Design review of a nanobody against a Chloroflexota DUF3303 domain-containing protein

This site on the DUF3303 domain-containing protein from Chloroflexota asks a binder to cover greasy surface while accommodating the charges scattered through it. Helical tryptophans lie among glutamates and an arginine, beside a strand bearing valines and alanine.

Target sequence: MVTMAIERLEWLKWQLAQGWRVESPVIERTLYYSLPGQESTFEFILRHEQGCQVVAIPDCPELHTFIKAHALAVASA

Starting nanobody: EVQLQASGGGLVQAGGSLRLSCAASGSNYLILSWAWYRQSPGKERELVAKSSPRGTTYADSVKGRFTISNDAAKNTVDLQMNSLKPEDTAVYYCNAVVQDALDVDPPDEDVWGQGTQVTVSS

A model of the two together, with the target as the first chain:
Amino acid sequence: MVTMAIERLEWLKWQLAQGWRVESPVIERTLYYSLPGQESTFEFILRHEQGCQVVAIPDCPELHTFIKAHALAVASA
Amino acid sequence: EVQLQASGGGLVQAGGSLRLSCAASGSNYLILSWAWYRQSPGKERELVAKSSPRGTTYADSVKGRFTISNDAAKNTVDLQMNSLKPEDTAVYYCNAVVQDALDVDPPDEDVWGQGTQVTVSS
Repeated sequence: MVTMAIERLEWLKWQLAQGWRVESPVIERTLYYSLPGQESTFEFILRHEQGCQVVAIPDCPELHTFIKAHALAVASA
Repeated sequence: EVQLQASGGGLVQAGGSLRLSCAASGSNYLILSWAWYRQSPGKERELVAKSSPRGTTYADSVKGRFTISNDAAKNTVDLQMNSLKPEDTAVYYCNAVVQDALDVDPPDEDVWGQGTQVTVSS
């Protein structure tokens, strides 16, 4: 079963394959009002020449593996 | 909103080539997939080619002759059509499936360009 987080991570990788690069840091947003406090999203900014894209990806284990593999910093909003 | 504008159609002799292009406008949307469809008079619209994170697919009738490609920097998708046959004559439509980029529970939306006529003469 593919979650939306996995779907968007696959989309992100598809953009990288087309020459886009992820800007560091990635911005983590946590929804404090949605207990139990596990509802975080990660906002990625992609750059290609003069182009820019943004995407929000809900937290998931595969995302942390991706962030580590690409040596991306994480900043909290 | 996302809008698609197709171009590149025309008249060509059998065995010739054409390149269709489709440009998307709008911001803060993910384009999850690109596709080209075509429709001949009296027939239903059929999928010609699709590109997505899972790869590309082609209708059997065009495999080996048509190539879909996308240019993320230009936000475009192209269809290179080689070895054209009279049976390829149709109105060609580009399609994109999109989502709001920042919504964490968005619906998918299908967006369609205006058709562009391709006519292949004998």

Numbering is sequential along each chain, not an antibody scheme. All structures and outcomes are computed predictions, untested by experiment. Changed residues always belong to the binder, and the partners they touch to the target.

Step 1 makes L32→P/S52→Q/D105→P, one change in each binding loop, where the old residues only graze target W11, W14 and M4. Computationally, this binder binds comparably to the starting design, which stays. The new side chains remain peripheral, and binder I31 loses its backbone hydrogen bond to target W11, perhaps offset by added packing elsewhere.

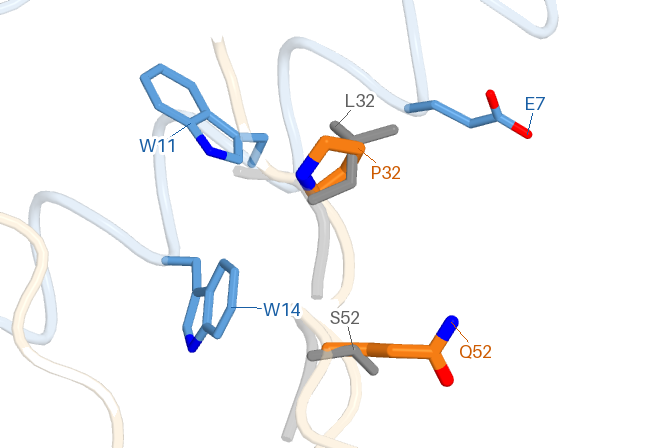
L32→P/S52→Q near target E7, W11 and W14, with old side chains gray, new ones orange and target residues blue. Here and below, any dashes link polar atoms that lie close in one sampled model; the text counts only contacts that most of the models share.

Step 2 makes S51→Q/S52→E/P53→I in CDR2, where the serines brush target W14 and the proline rests against E10 and W14. The variant keeps its predicted affinity and is set aside. I53 trades target E10 for W11, apparently an even exchange.

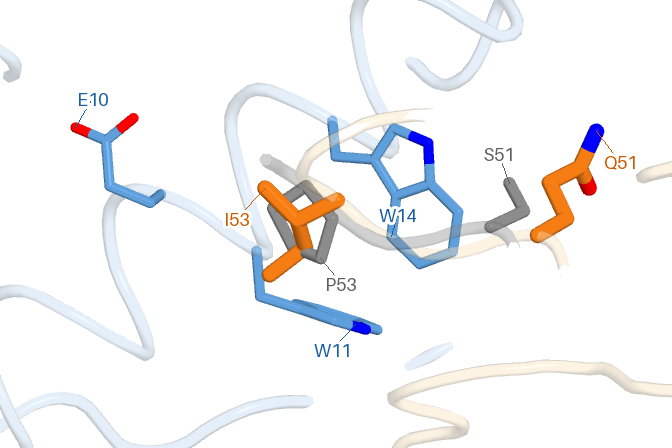
P53→I/S51→Q with target E10, W11 and W14.

Step 3 evaluates L30→I in CDR1, where leucine lies against target R8, W11 and V55. The result is a tighter predicted binder and becomes the running best. Isoleucine keeps those partners, while binder L32 gains packing and Q99 a hydrogen bond with target E7, although binder D108 also nears that like charge. Branching closer to the backbone may seat the loops better.

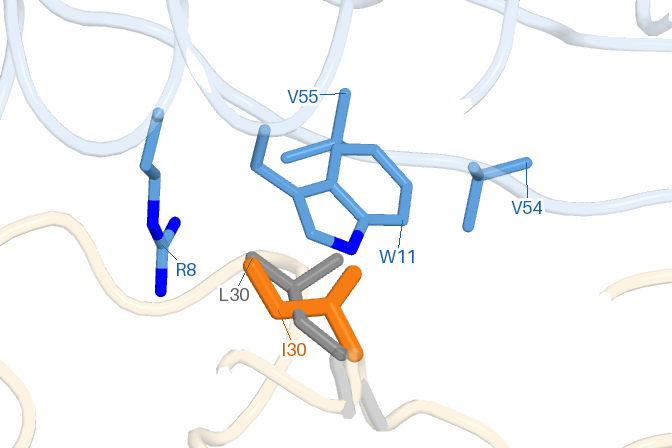
L30→I with target R8, W11, V54 and V55.

Step 4 makes S52→T at the fringe of target W14. The modelled hold is unchanged, and serine stays. Threonine reaches the ring no better, suggesting that its extra methyl has little to do.

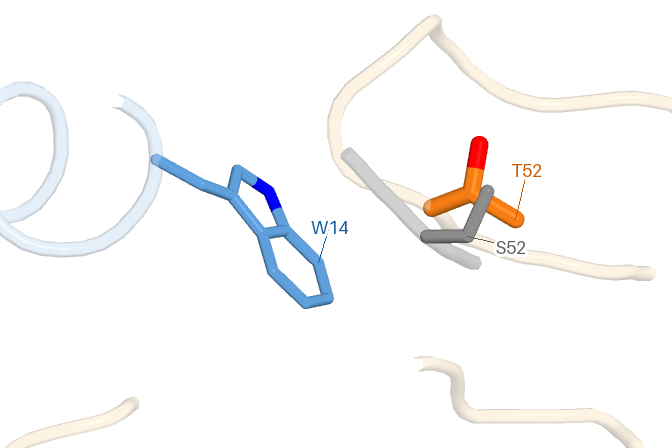
S52→T beside target W14.

Step 5 makes I30→T/S52→R/P106→K. I30 sits against target R8, W11 and V55, while the other two make glancing contacts. Computationally, this binder binds far more weakly than the running best. The pose shifts, and T30 keeps W11 and hydrogen-bonds to the target V54 backbone but gives up R8 and V55. That bond may be poor payment for lost packing, though the changes are not separated.

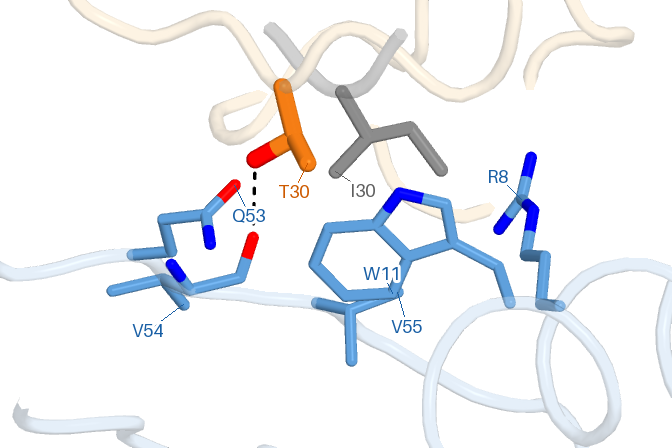
I30→T with target R8, W11, V54 and V55.

Step 6 makes L32→Y in CDR1, where leucine meets target E7 and W11. The variant loses predicted affinity. Tyrosine retains both partners, but binder Q99 loses its hydrogen bond to E7, so the larger, hydroxyl-bearing ring may unsettle this corner.

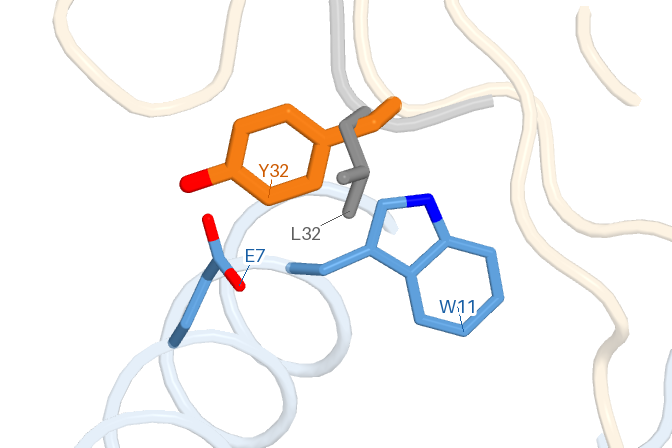
L32→Y with target E7 and W11.

Step 7 evaluates D100→P/A101→V/L102→R in CDR3. The first two bond to target R8 through their backbones, and A101 and L102 cover target V54. The result is a looser predicted binder. The backbone bonds survive, but R102 leaves V54 for a salt bridge with target E43, close to target R29. Repulsion from that arginine may undercut the new pair.

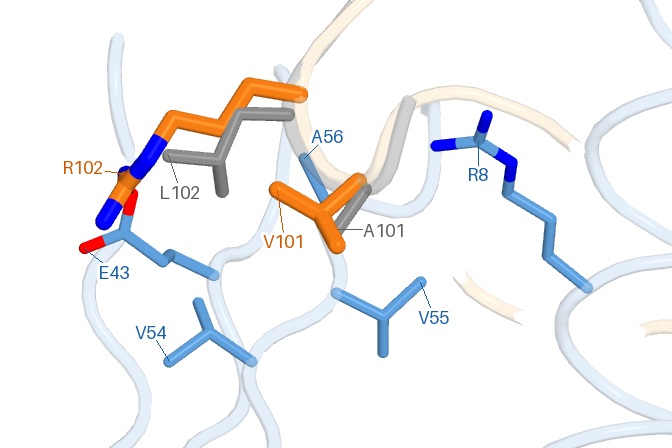
A101→V/L102→R with target R8, E43, V54 and A56.

Step 8 makes S51→G/D103→G/V104→Q. S51 skims target W14, the D103 backbone bonds to R8, and V104 lies against T41 and P58. The modelled hold is unchanged, so nothing is carried forward. Both CDR3 positions loosen their contacts, while binder R54 gains a possibly compensating salt bridge to target E10.

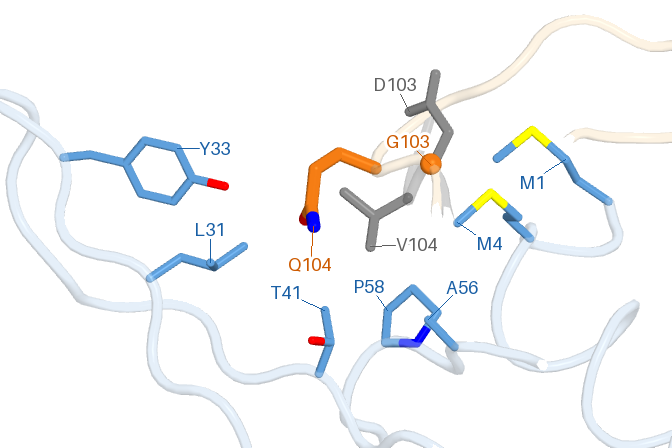
V104→Q/D103→G with target M4, L31, T41 and P58.

Step 9 makes I31→D/L32→H/L102→T. The I31 backbone bonds to target W11, L32 meets E7 and W11, and L102 covers V54. Computationally, binding is far weaker than for the running best. No reliable placement emerges, so contacts cannot explain the loss, though making three hydrophobic residues polar is a plausible cause.

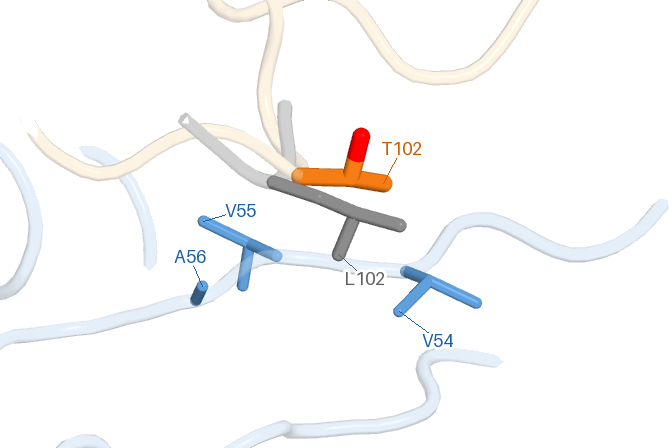
L102→T with target V54, V55 and A56.

Step 10 makes A101→I. This alanine nestles against target V54, with backbone hydrogen bonds to R8 and to the backbone of A56. The variant loses a great deal of predicted affinity. Only the A56 bond persists, and binder L102 also comes off V54. Isoleucine probably cannot fit where the two backbones approach so closely.

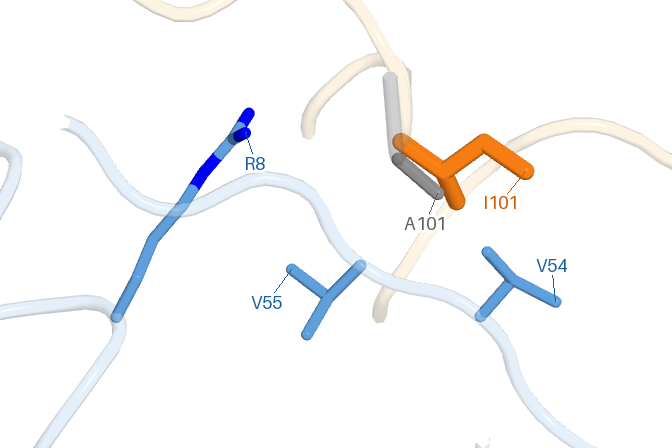
A101→I with target R8, V54 and V55.

Step 11 evaluates S51→H/S52→M/D100→Y, replacing the serines near target W14 and an aspartate whose backbone bonds to R8. The result is a looser predicted binder. H51 now leans on W14, Y100 keeps the bond, and binder L102 gains packing, so the contacts leave the decline unexplained.

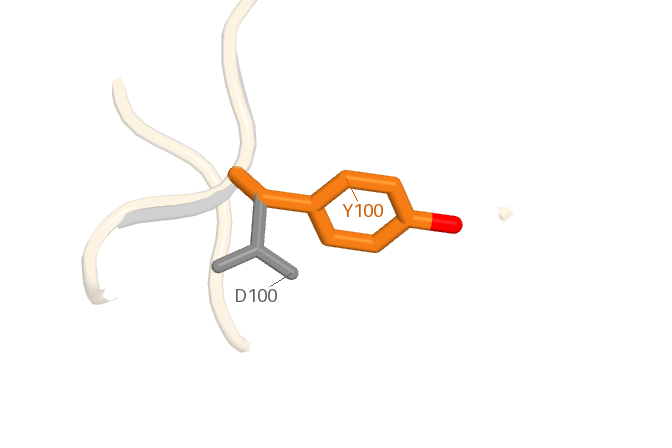
D100→Y, with no target residue near enough to draw.

Step 12 makes L32→F/L102→I/P106→E. L32 meets target E7 and W11, L102 covers V54, and P106 brushes M4 and R8. The modelled hold is unchanged, and the running best stands. F32 adds target R8, I102 makes only light contact, E106 finds no steady partner, and binder Q99 loses its bond to E7. The ring's wider coverage may balance these losses.

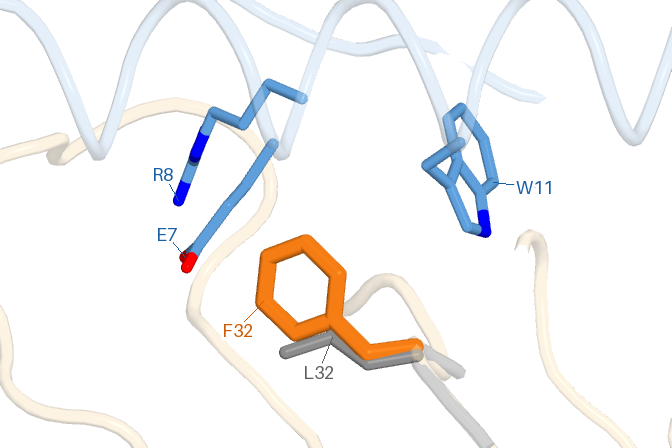
L32→F with target E7, R8 and W11.

Step 13 makes S51→I/V104→T/P106→L. V104 lies against target T41 and P58, while the other two are marginal contacts. Computationally, this binder binds more tightly and becomes the running best. T104 contacts target M4, A56 and P58, I51 only skims W14, and L106 has no lasting partner. Binder R54 gains a salt bridge to target E10, and framework N70 settles against W14. Better overall seating may explain the gain, but no single change can claim it.

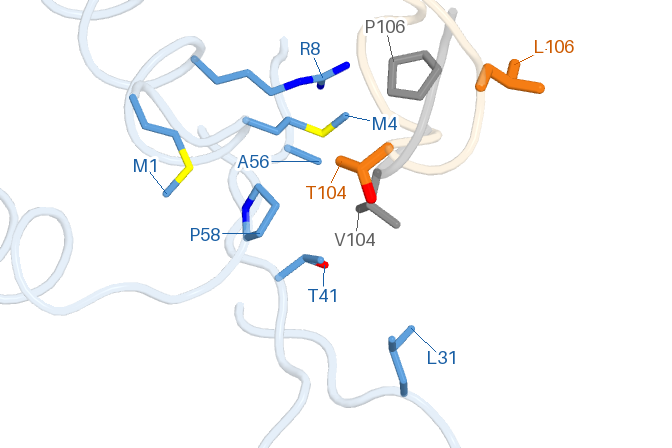
V104→T/P106→L with target M4, T41, A56 and P58.

Step 14 makes L32→R/D100→H/T104→S. L32 meets target E7 and W11, the D100 backbone bonds to R8, and T104 spans M4, A56 and P58. The variant loses much predicted affinity. H100 keeps its bond, R32 forms a salt bridge with E7 but abandons W11, and S104 retains only M4. Lost packing likely outweighs the charge pair.

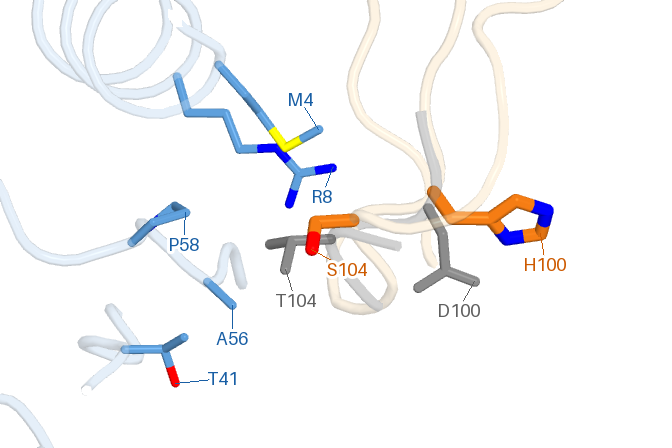
T104→S/D100→H with target M4, R8, A56 and P58.

Step 15 evaluates I31→V/I51→T/D103→N. The I31 backbone bonds to target W11, while I51 grazes W14 and D103 grazes R8. The binder is predicted to be about as tight as the running best, which stays. All three contacts persist, probably because none depends much on the side chain.

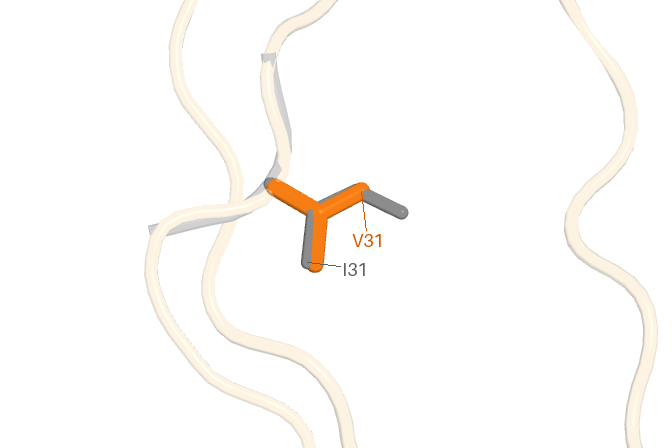
I31→V, with no target residue near enough to draw.

Step 16 makes D100→S/L102→T/T104→N. The D100 backbone bonds to target R8, L102 covers E43 and V54, and T104 spans M4, A56 and P58. The modelled hold is much weaker. S100 keeps its bond and N104 adds one to R8, but N104 leaves A56, and neither T102 nor binder A101 covers V54. Uncovering the hydrophobic strand is the likely cost.

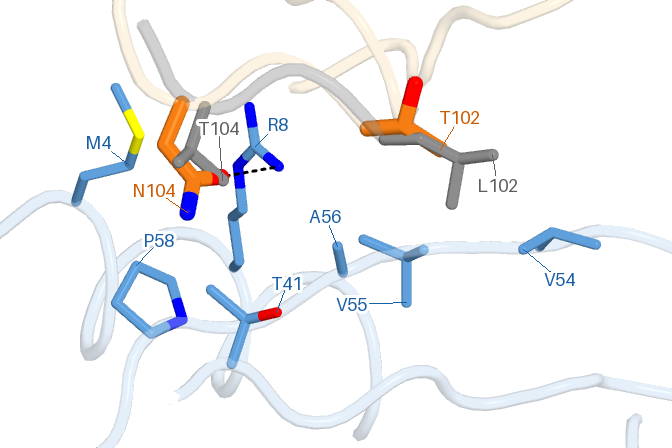
T104→N/L102→T with target M4, R8, V54, A56 and P58.

Step 17 makes P53→W/Q99→Y/L102→A. P53 rests against target E10 and W14, Q99 hydrogen-bonds to E7 and R8, and L102 covers E43 and V54. Computationally, this binder binds less well than the running best. W53 keeps its partners, but binder R54 loses its salt bridge, and Y99 gains M4 while losing the R8 bond. A102 seems too short to replace leucine, though any of these changes may contribute.

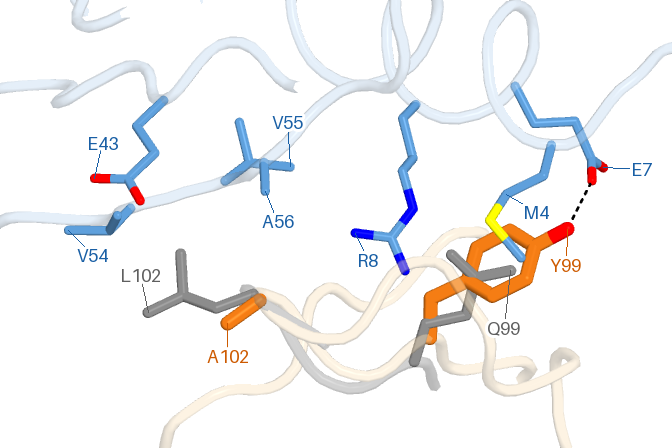
Q99→Y/L102→A with target M4, E7, R8, E43 and V54.

Step 18 makes I30→W, where isoleucine sits against target R8, W11 and V55. The variant's predicted affinity falls steeply. Tryptophan touches the same three, but binder L32 comes off target W11 and binder A101 off target V54. The bulky ring probably props the interface open.

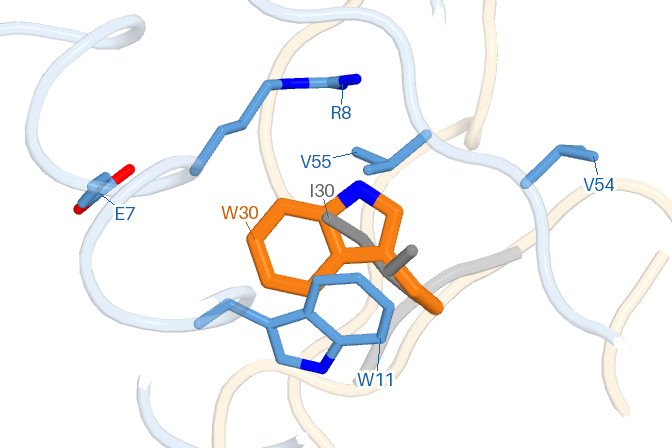
I30→W with target E7, R8, W11 and V55.

The best design overall comes from step 13, carries L30→I/S51→I/V104→T/P106→L, and is predicted to bind far better than the start.

Final nanobody: EVQLQASGGGLVQAGGSLRLSCAASGSNYIILSWAWYRQSPGKERELVAKISPRGTTYADSVKGRFTISNDAAKNTVDLQMNSLKPEDTAVYYCNAVVQDALDTDLPDEDVWGQGTQVTVSS

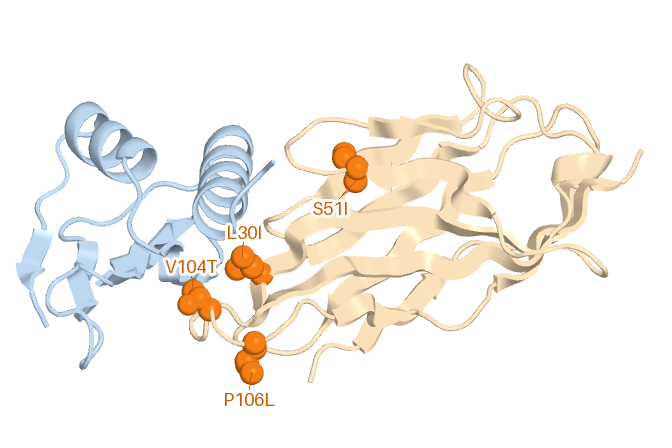
The final complex, with the target pale blue, the binder pale orange and side chains that differ from the start as orange spheres.

The predictions favor close fit over added bulk. The clearest evidence comes from single changes: binder position 30 prefers isoleucine to leucine or tryptophan against target R8, W11 and V55, position 101 prefers alanine to isoleucine where CDR3 pairs with the target strand, and position 32 prefers leucine to tyrosine. Grouped changes suggest, less firmly, a sizeable aliphatic residue at 102 and threonine at 104, facing target M4, A56 and P58.

The favored design also keeps binder Q99 bonded to target E7 and R8, binder P53 against target W14, and binder R54 paired with target E10. Binder positions 31 and 100 bond through their backbones, while 51, 52, 103 and 106 appear more permissive. The predictions argue against bulk at 30 or 101, polar replacements at 30 or 102, and trading hydrophobic packing at 32 or 102 for a salt bridge.